The target is a DNA-binding protein from Pseudomonadota, possibly a single domain of it.

Target sequence: MDIPTYITLSEARNELSSIGVVLSDRQIKRAADKDAQGKRKLPFFVDPLTGTLKIEKGALVAAYRKLQVEAENNLQE

Starting antibody Fv, numbered sequentially along each chain: VH: EVTLKESGPALVKPTQTLTLTCTFSGFPFNANYLLIGWIRQPPGKALEWLANIAANDEKYYNPSLKNRLTISKDTSKNQVVLTMTNMDPVDTATYYCAKALMLDLDVWGQGTMVTVSS VL: DIQMTQSPSSLSASVGDRVTITCLASEDVSYFLAWYQQKPGKAPKLLIYAIRYLDSGVPSRFSGSGSGTDYTLTISSLQPEDFATYYCQQSRSYPWTFGGGTKVEIK

Predicted starting complex, target first:
Amino acid sequence: MDIPTYITLSEARNELSSIGVVLSDRQIKRAADKDAQGKRKLPFFVDPLTGTLKIEKGALVAAYRKLQVEAENNLQE
Amino acid sequence: EVTLKESGPALVKPTQTLTLTCTFSGFPFNANYLLIGWIRQPPGKALEWLANIAANDEKYYNPSLKNRLTISKDTSKNQVVLTMTNMDPVDTATYYCAKALMLDLDVWGQGTMVTVSS
Amino acid sequence: DIQMTQSPSSLSASVGDRVTITCLASEDVSYFLAWYQQKPGKAPKLLIYAIRYLDSGVPSRFSGSGSGTDYTLTISSLQPEDFATYYCQQSRSYPWTFGGGTKVEIK
Repeated sequence: MDIPTYITLSEARNELSSIGVVLSDRQIKRAADKDAQGKRKLPFFVDPLTGTLKIEKGALVAAYRKLQVEAENNLQE
Repeated sequence: EVTLKESGPALVKPTQTLTLTCTFSGFPFNANYLLIGWIRQPPGKALEWLANIAANDEKYYNPSLKNRLTISKDTSKNQVVLTMTNMDPVDTATYYCAKALMLDLDVWGQGTMVTVSS
Repeated sequence: DIQMTQSPSSLSASVGDRVTITCLASEDVSYFLAWYQQKPGKAPKLLIYAIRYLDSGVPSRFSGSGSGTDYTLTISSLQPEDFATYYCQQSRSYPWTFGGGTKVEIK
């Protein structure tokens, strides 16, 4: 059984920084917010109790990693 | 396609210095969440991490090897070099270089067998 | 240093069996836990990163679970190509460390 840890937008920025991914507040917020198609680049959700954006720690790393792998594959075009 | 290939001598005498080169391609080595690392495996034994180098030249070494290791890179040649001093027969192993993405070793070279024998 | 203890060190199984491999960390490794598959004469291949996420192209019969110090790799229905040695690895702190490996053999 996995025990998930949910973190805030600012905690997610700090977490990514600890593994070498340095984003500004604006960059992480843009990745967390819905785009024009209603999709989020990172799998944040609105916590129904606090109204703030949250993400599961493992999902944060997995999503960012998938974006990097996609970028690497596109360089082979 | 991301690839890495190890090159260096197959046979080294005790006390000599081993120099291994990892030549990589298929990705830009330009972000701190990308590392090139070295891992070795003695015949029939488990994997042992040796060293990592990041694009910003930050370096990490396995402390069990008592400053015998030096890792460096030449980005113009897409190469990472590992130097290991004072080789001993117990250092006989297959040596791998690998790319780390977000701290996971996602692509490995084929490995090169290094035998240390008098 | 974080020590990774794998069990069993080896096992024999038949095609179609459910196989479970355990990895115990000497301290909490958070989500910094990966699993690798290695076939004889070949380099290791990443199977699972961040405890439970499959690397690209890895079949869905592989799954990972766990938290804190206790981690599990499961193969739901063993296939002929799955006979290999499996390693867990932590990247929470330097030095990075691997488990001792689990060899999965044909019964």

The structures and the effect of every swap are inferred from a computer model of the interface, not measured.

The first trial pairs VH G26->Y with VL Y31->R and is predicted to weaken binding. VH G26 only grazes target Q76, whereas VL Y31 hydrogen-bonds to target E15 and rests against E15, K57, G58 and V61. The variant cannot be placed reliably. Losing the tyrosine is the likelier cause, though the two swaps are not separated. The starting design remains the baseline.

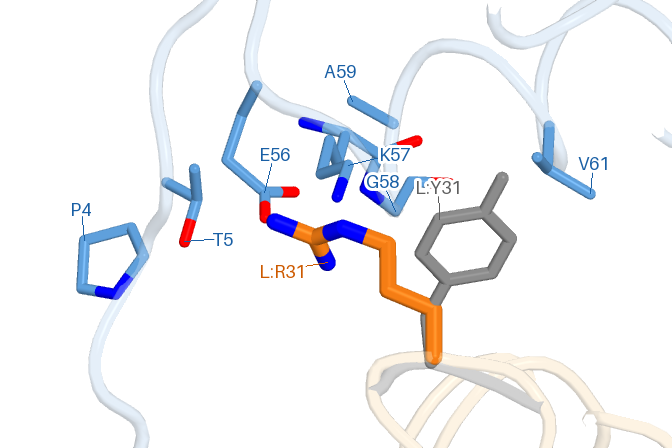
VL Y31->R, overlaid on the baseline pose near target K57, G58 and V61, with the old side chain gray, the new one orange and target residues blue. Only one of the repeated predictions is pictured each time, with dashes for its possible hydrogen bonds; the text follows the consensus of the predictions, so the two can differ.

With VL R52->N, predicted binding is reduced. The arginine forms salt bridges with target D2 and E56. The new pose is uncertain, but a short, neutral asparagine cannot supply the positive charge that suits this acidic pair. R52 stays.

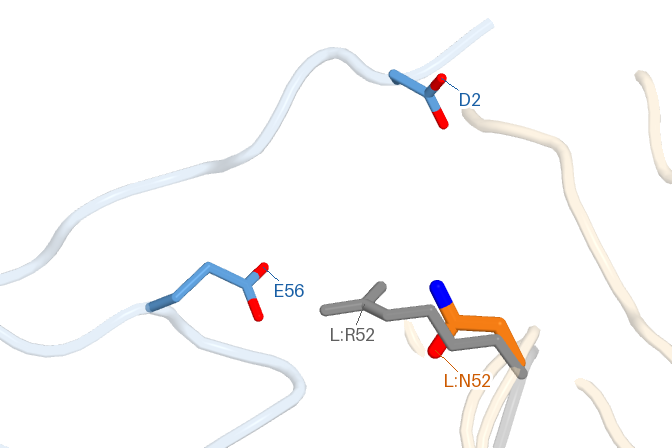
VL R52->N beside target D2 and E56.

VL D55->Y is disfavored by the calculation. Here the antibody provides the negative charge, in a salt bridge with target R65. No dependable pose emerges for the tyrosine, and loss of the charge pair is a plausible explanation. The baseline keeps D55.

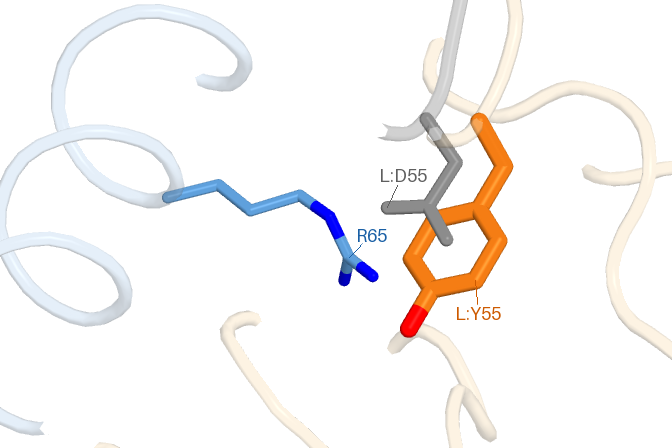
VL D55->Y beside target R65.

VL F32->K is predicted to strengthen binding and enters the baseline. The phenylalanine in CDR-L1 lies against target I19, while the lysine only brushes I19 and E15. A positive charge near the acidic E15 may help, but no salt bridge appears in this model, so the contacts alone do not explain the gain.

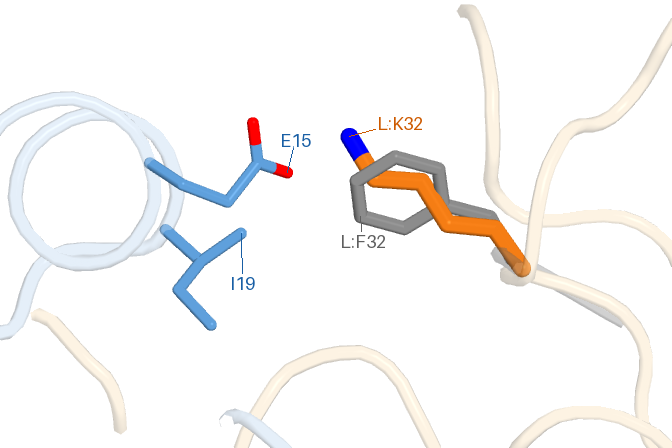
VL F32->K with target E15 and I19.

The next trial, VL Y31->G, reduces predicted binding and is set aside. Glycine makes no lasting contact, giving up the hydrogen bond to target E15 and the ring's packing. Elsewhere, VH N32 loses touch with target G20, and VH M102 with target V61, suggesting that the tyrosine also helps seat the other chain.

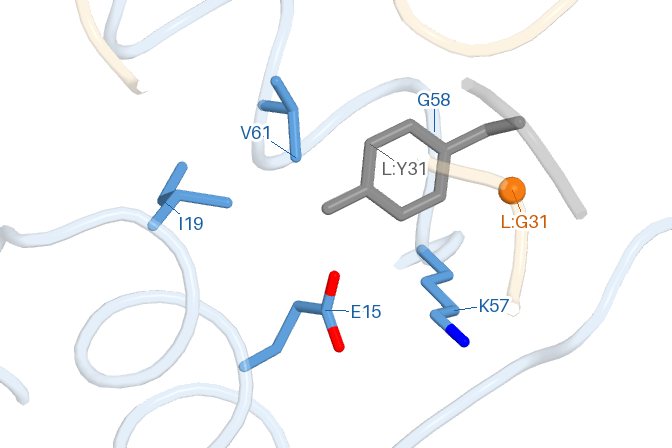
VL Y31->G with target E15, K57, G58 and V61.

The calculation disfavors VH M102->F. This CDR-H3 methionine nestles among target I19, V21, V61, Y64 and R65, a mostly hydrophobic patch. Phenylalanine trades V61 for Q68, and VL Y31 loses its contact with target G58. New interactions, including a backbone hydrogen bond from VH L101 to target R65, do not compensate. The flexible methionine probably fits better than a rigid ring, and it is retained.

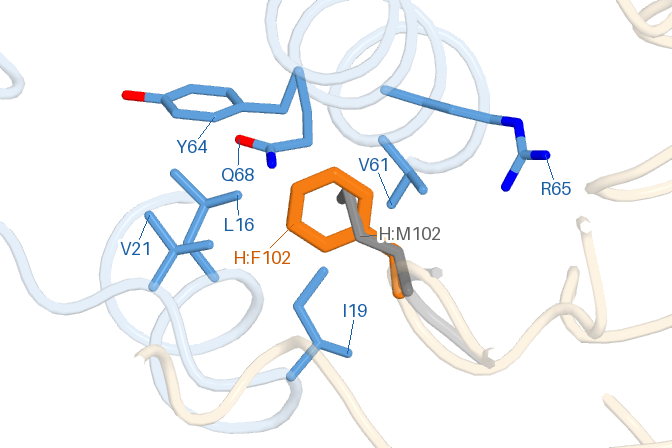
VH M102->F among target I19, V21, V61, Y64, R65 and Q68.

VH Y33->F and VL Y49->I are tried together, and predicted binding is improved. In CDR-H1, F33 still lies against target G20, V21 and Q68 but lacks the hydroxyl that hydrogen-bonds to Q68. In the VL framework, I49 covers target A62 and R65 as the tyrosine does. Nearby, VL A50 gains contact with target G58, VL R52 packs against target D2, and VL Y53 hydrogen-bonds to target E56. CDR-L2 may be settling more closely, but neither swap can be credited alone. Both are carried forward.

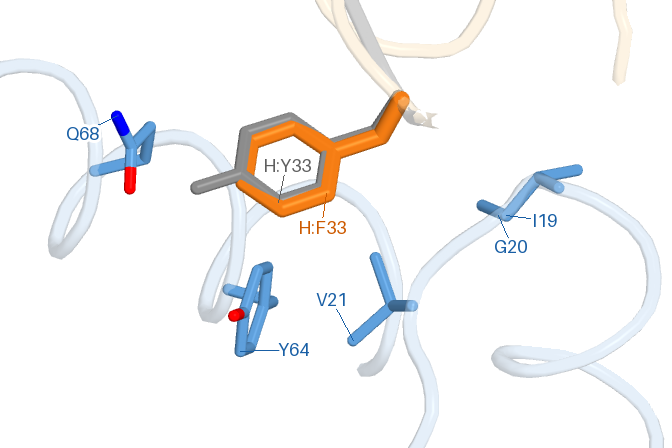
VH Y33->F with target G20, V21, Y64 and Q68.

VH L101->E is predicted to weaken binding sharply. The CDR-H3 leucine lies along target R65 and Q68, whose side chains offer nonpolar stretches despite their polar tips. The variant has no reliable pose. Glutamate might seem a partner for R65, but it probably sacrifices that packing and brings negative charge close to target E72. The baseline keeps L101.

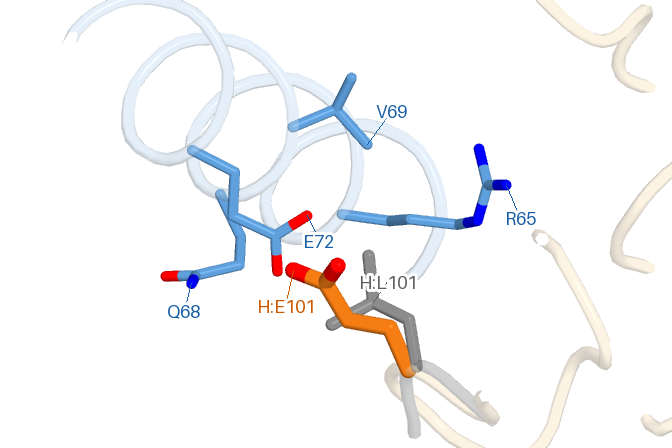
VH L101->E, overlaid on the baseline pose near target R65, Q68, V69 and E72.

After VH P28->L, predicted binding is essentially unchanged. The CDR-H1 proline touches target L75, while leucine finds no consistent partner, so this contact seems to contribute little. With no gain, the proline stays.

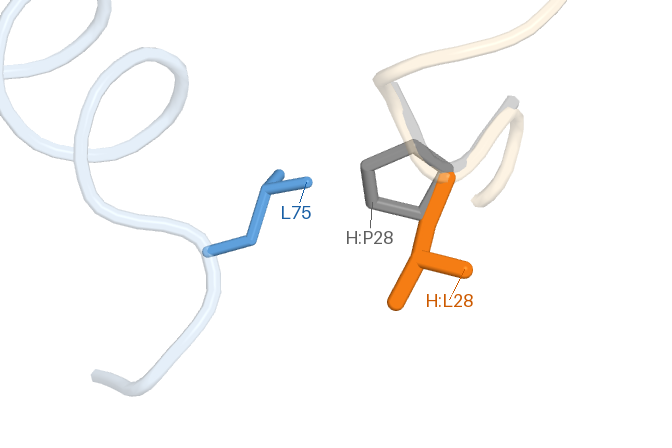
VH P28->L near target L75.

Predicted binding falls with VH F33->L. Leucine still meets target V21 and Q68, but a hydrogen bond between backbones replaces the packing against target G20. The broad aromatic face probably covers this surface better, and F33 remains in the baseline.

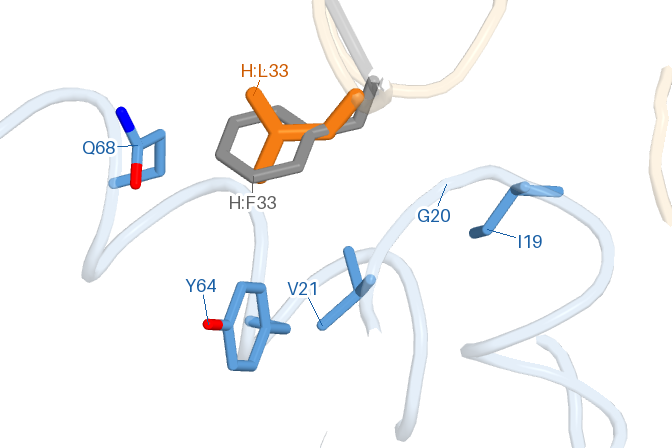
VH F33->L with target G20, V21 and Q68.

VL S30->D is favored by the calculation and joins the baseline. The CDR-L1 serine scarcely reaches target K57, whereas aspartate rests against it and forms a salt bridge. VL K32 also gains a salt bridge with target E15. These complementary charges appear to outweigh the cost of placing D30 near the likewise negative E15.

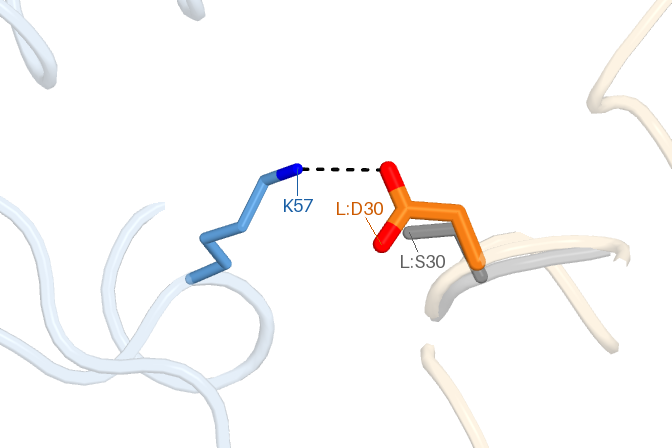
VL S30->D beside target K57.

VL Y31->Q greatly reduces predicted binding and is dropped. Glutamine hydrogen-bonds to target T5 and the backbone of G58, but loses the tyrosine's bond to E15 and its packing across E15, K57, G58 and V61. New polar contacts seem a poor substitute for a well-seated ring.

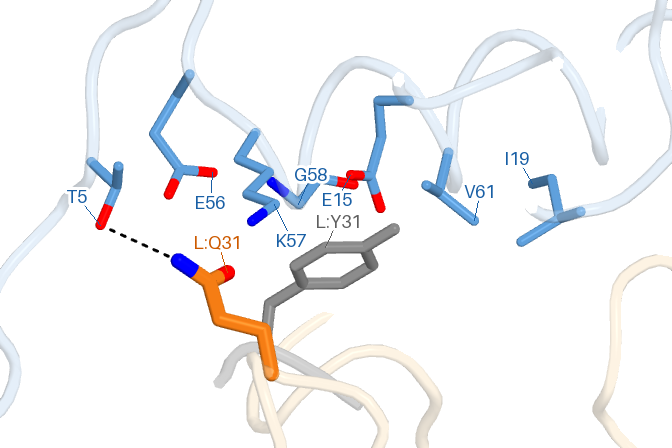
VL Y31->Q with target T5, E15, K57, G58 and V61.

At the same position, VL Y31->D is strongly disfavored. Of the tyrosine's partners, aspartate keeps only target K57, and it sits near the negative charge of target E56. VH M102 also loses contact with target V21. Repulsion may add to the damage, but the loss shared by every replacement here is the tyrosine itself, which the baseline retains.

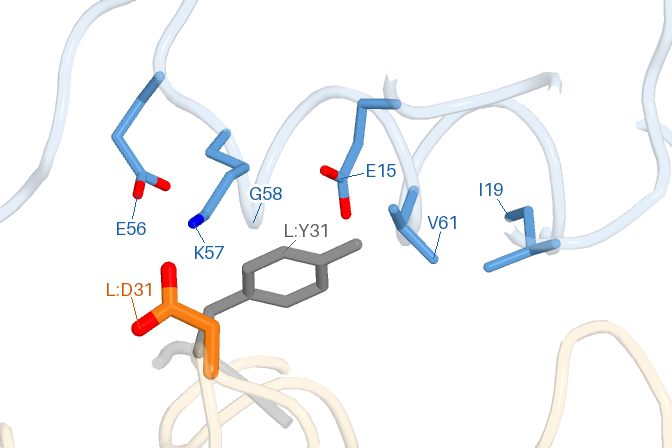
VL Y31->D with target E15, E56, K57, G58 and V61.

VL Y53->M is predicted to weaken binding. The CDR-L2 tyrosine lies over target G58, A59 and A62, with hydrogen bonds to E56 and the backbone of A59. Methionine preserves only the packing against A59 and A62. These small helical residues probably suit a flat ring with a polar tip, and Y53 stays.

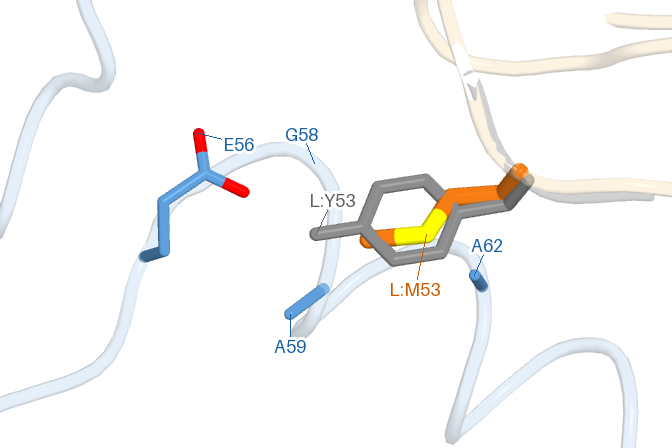
VL Y53->M with target E56, G58, A59 and A62.

With VH M102->Q, predicted binding is reduced, and the swap is not kept. Glutamine touches target I19 but loses V21, V61, Y64 and R65, and the salt bridge between VL K32 and target E15 disappears. Although similar to methionine in length, glutamine is probably too polar for this patch.

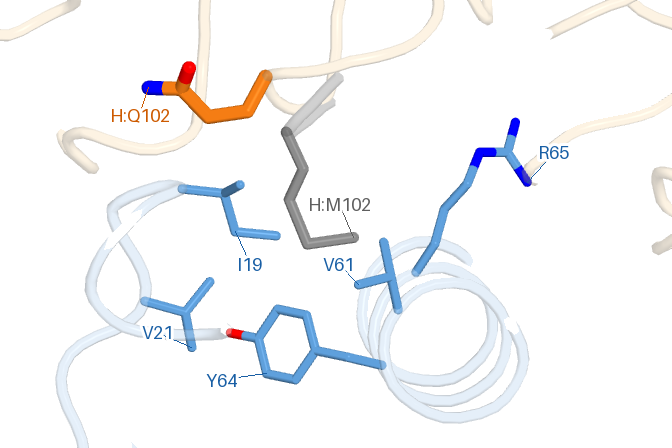
VH M102->Q among target I19, V21, V61, Y64 and R65.

The best design of the series carries VH Y33->F with VL S30->D, F32->K and Y49->I. Its predicted binding is much improved over the start, and its modelled interface is moderately confident.

Final sequence: VH: EVTLKESGPALVKPTQTLTLTCTFSGFPFNANFLLIGWIRQPPGKALEWLANIAANDEKYYNPSLKNRLTISKDTSKNQVVLTMTNMDPVDTATYYCAKALMLDLDVWGQGTMVTVSS VL: DIQMTQSPSSLSASVGDRVTITCLASEDVDYKLAWYQQKPGKAPKLLIIAIRYLDSGVPSRFSGSGSGTDYTLTISSLQPEDFATYYCQQSRSYPWTFGGGTKVEIK

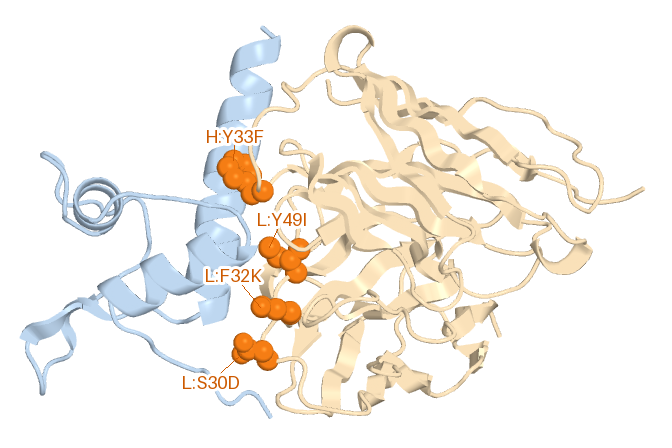
The whole final complex, with the target pale blue, the antibody pale orange and side chains that differ from the start as orange spheres.

Against this target, the predictions favor a nonpolar center flanked by matched charges. In VH, that means a flexible methionine at 102 for the patch around target I19, V21, V61 and Y64, a leucine at 101 along target R65 and Q68, and an aromatic ring at 33 over target G20 and V21. In VL, they favor tyrosines at 31 and 53, which combine packing around target G58 with hydrogen bonds to E15 and E56, respectively. Isoleucine at VL 49 is supported only in combination with phenylalanine at VH 33.

The favored charge pairs are VL D30 with target K57, VL K32 with target E15, VL R52 with target D2 and E56, and VL D55 with target R65. VH 28 appears more tolerant. The calculation argues against neutralizing VL R52 or D55, replacing VL Y31 or Y53, putting a rigid ring at VH 102, or introducing polar side chains at VH 101 and 102.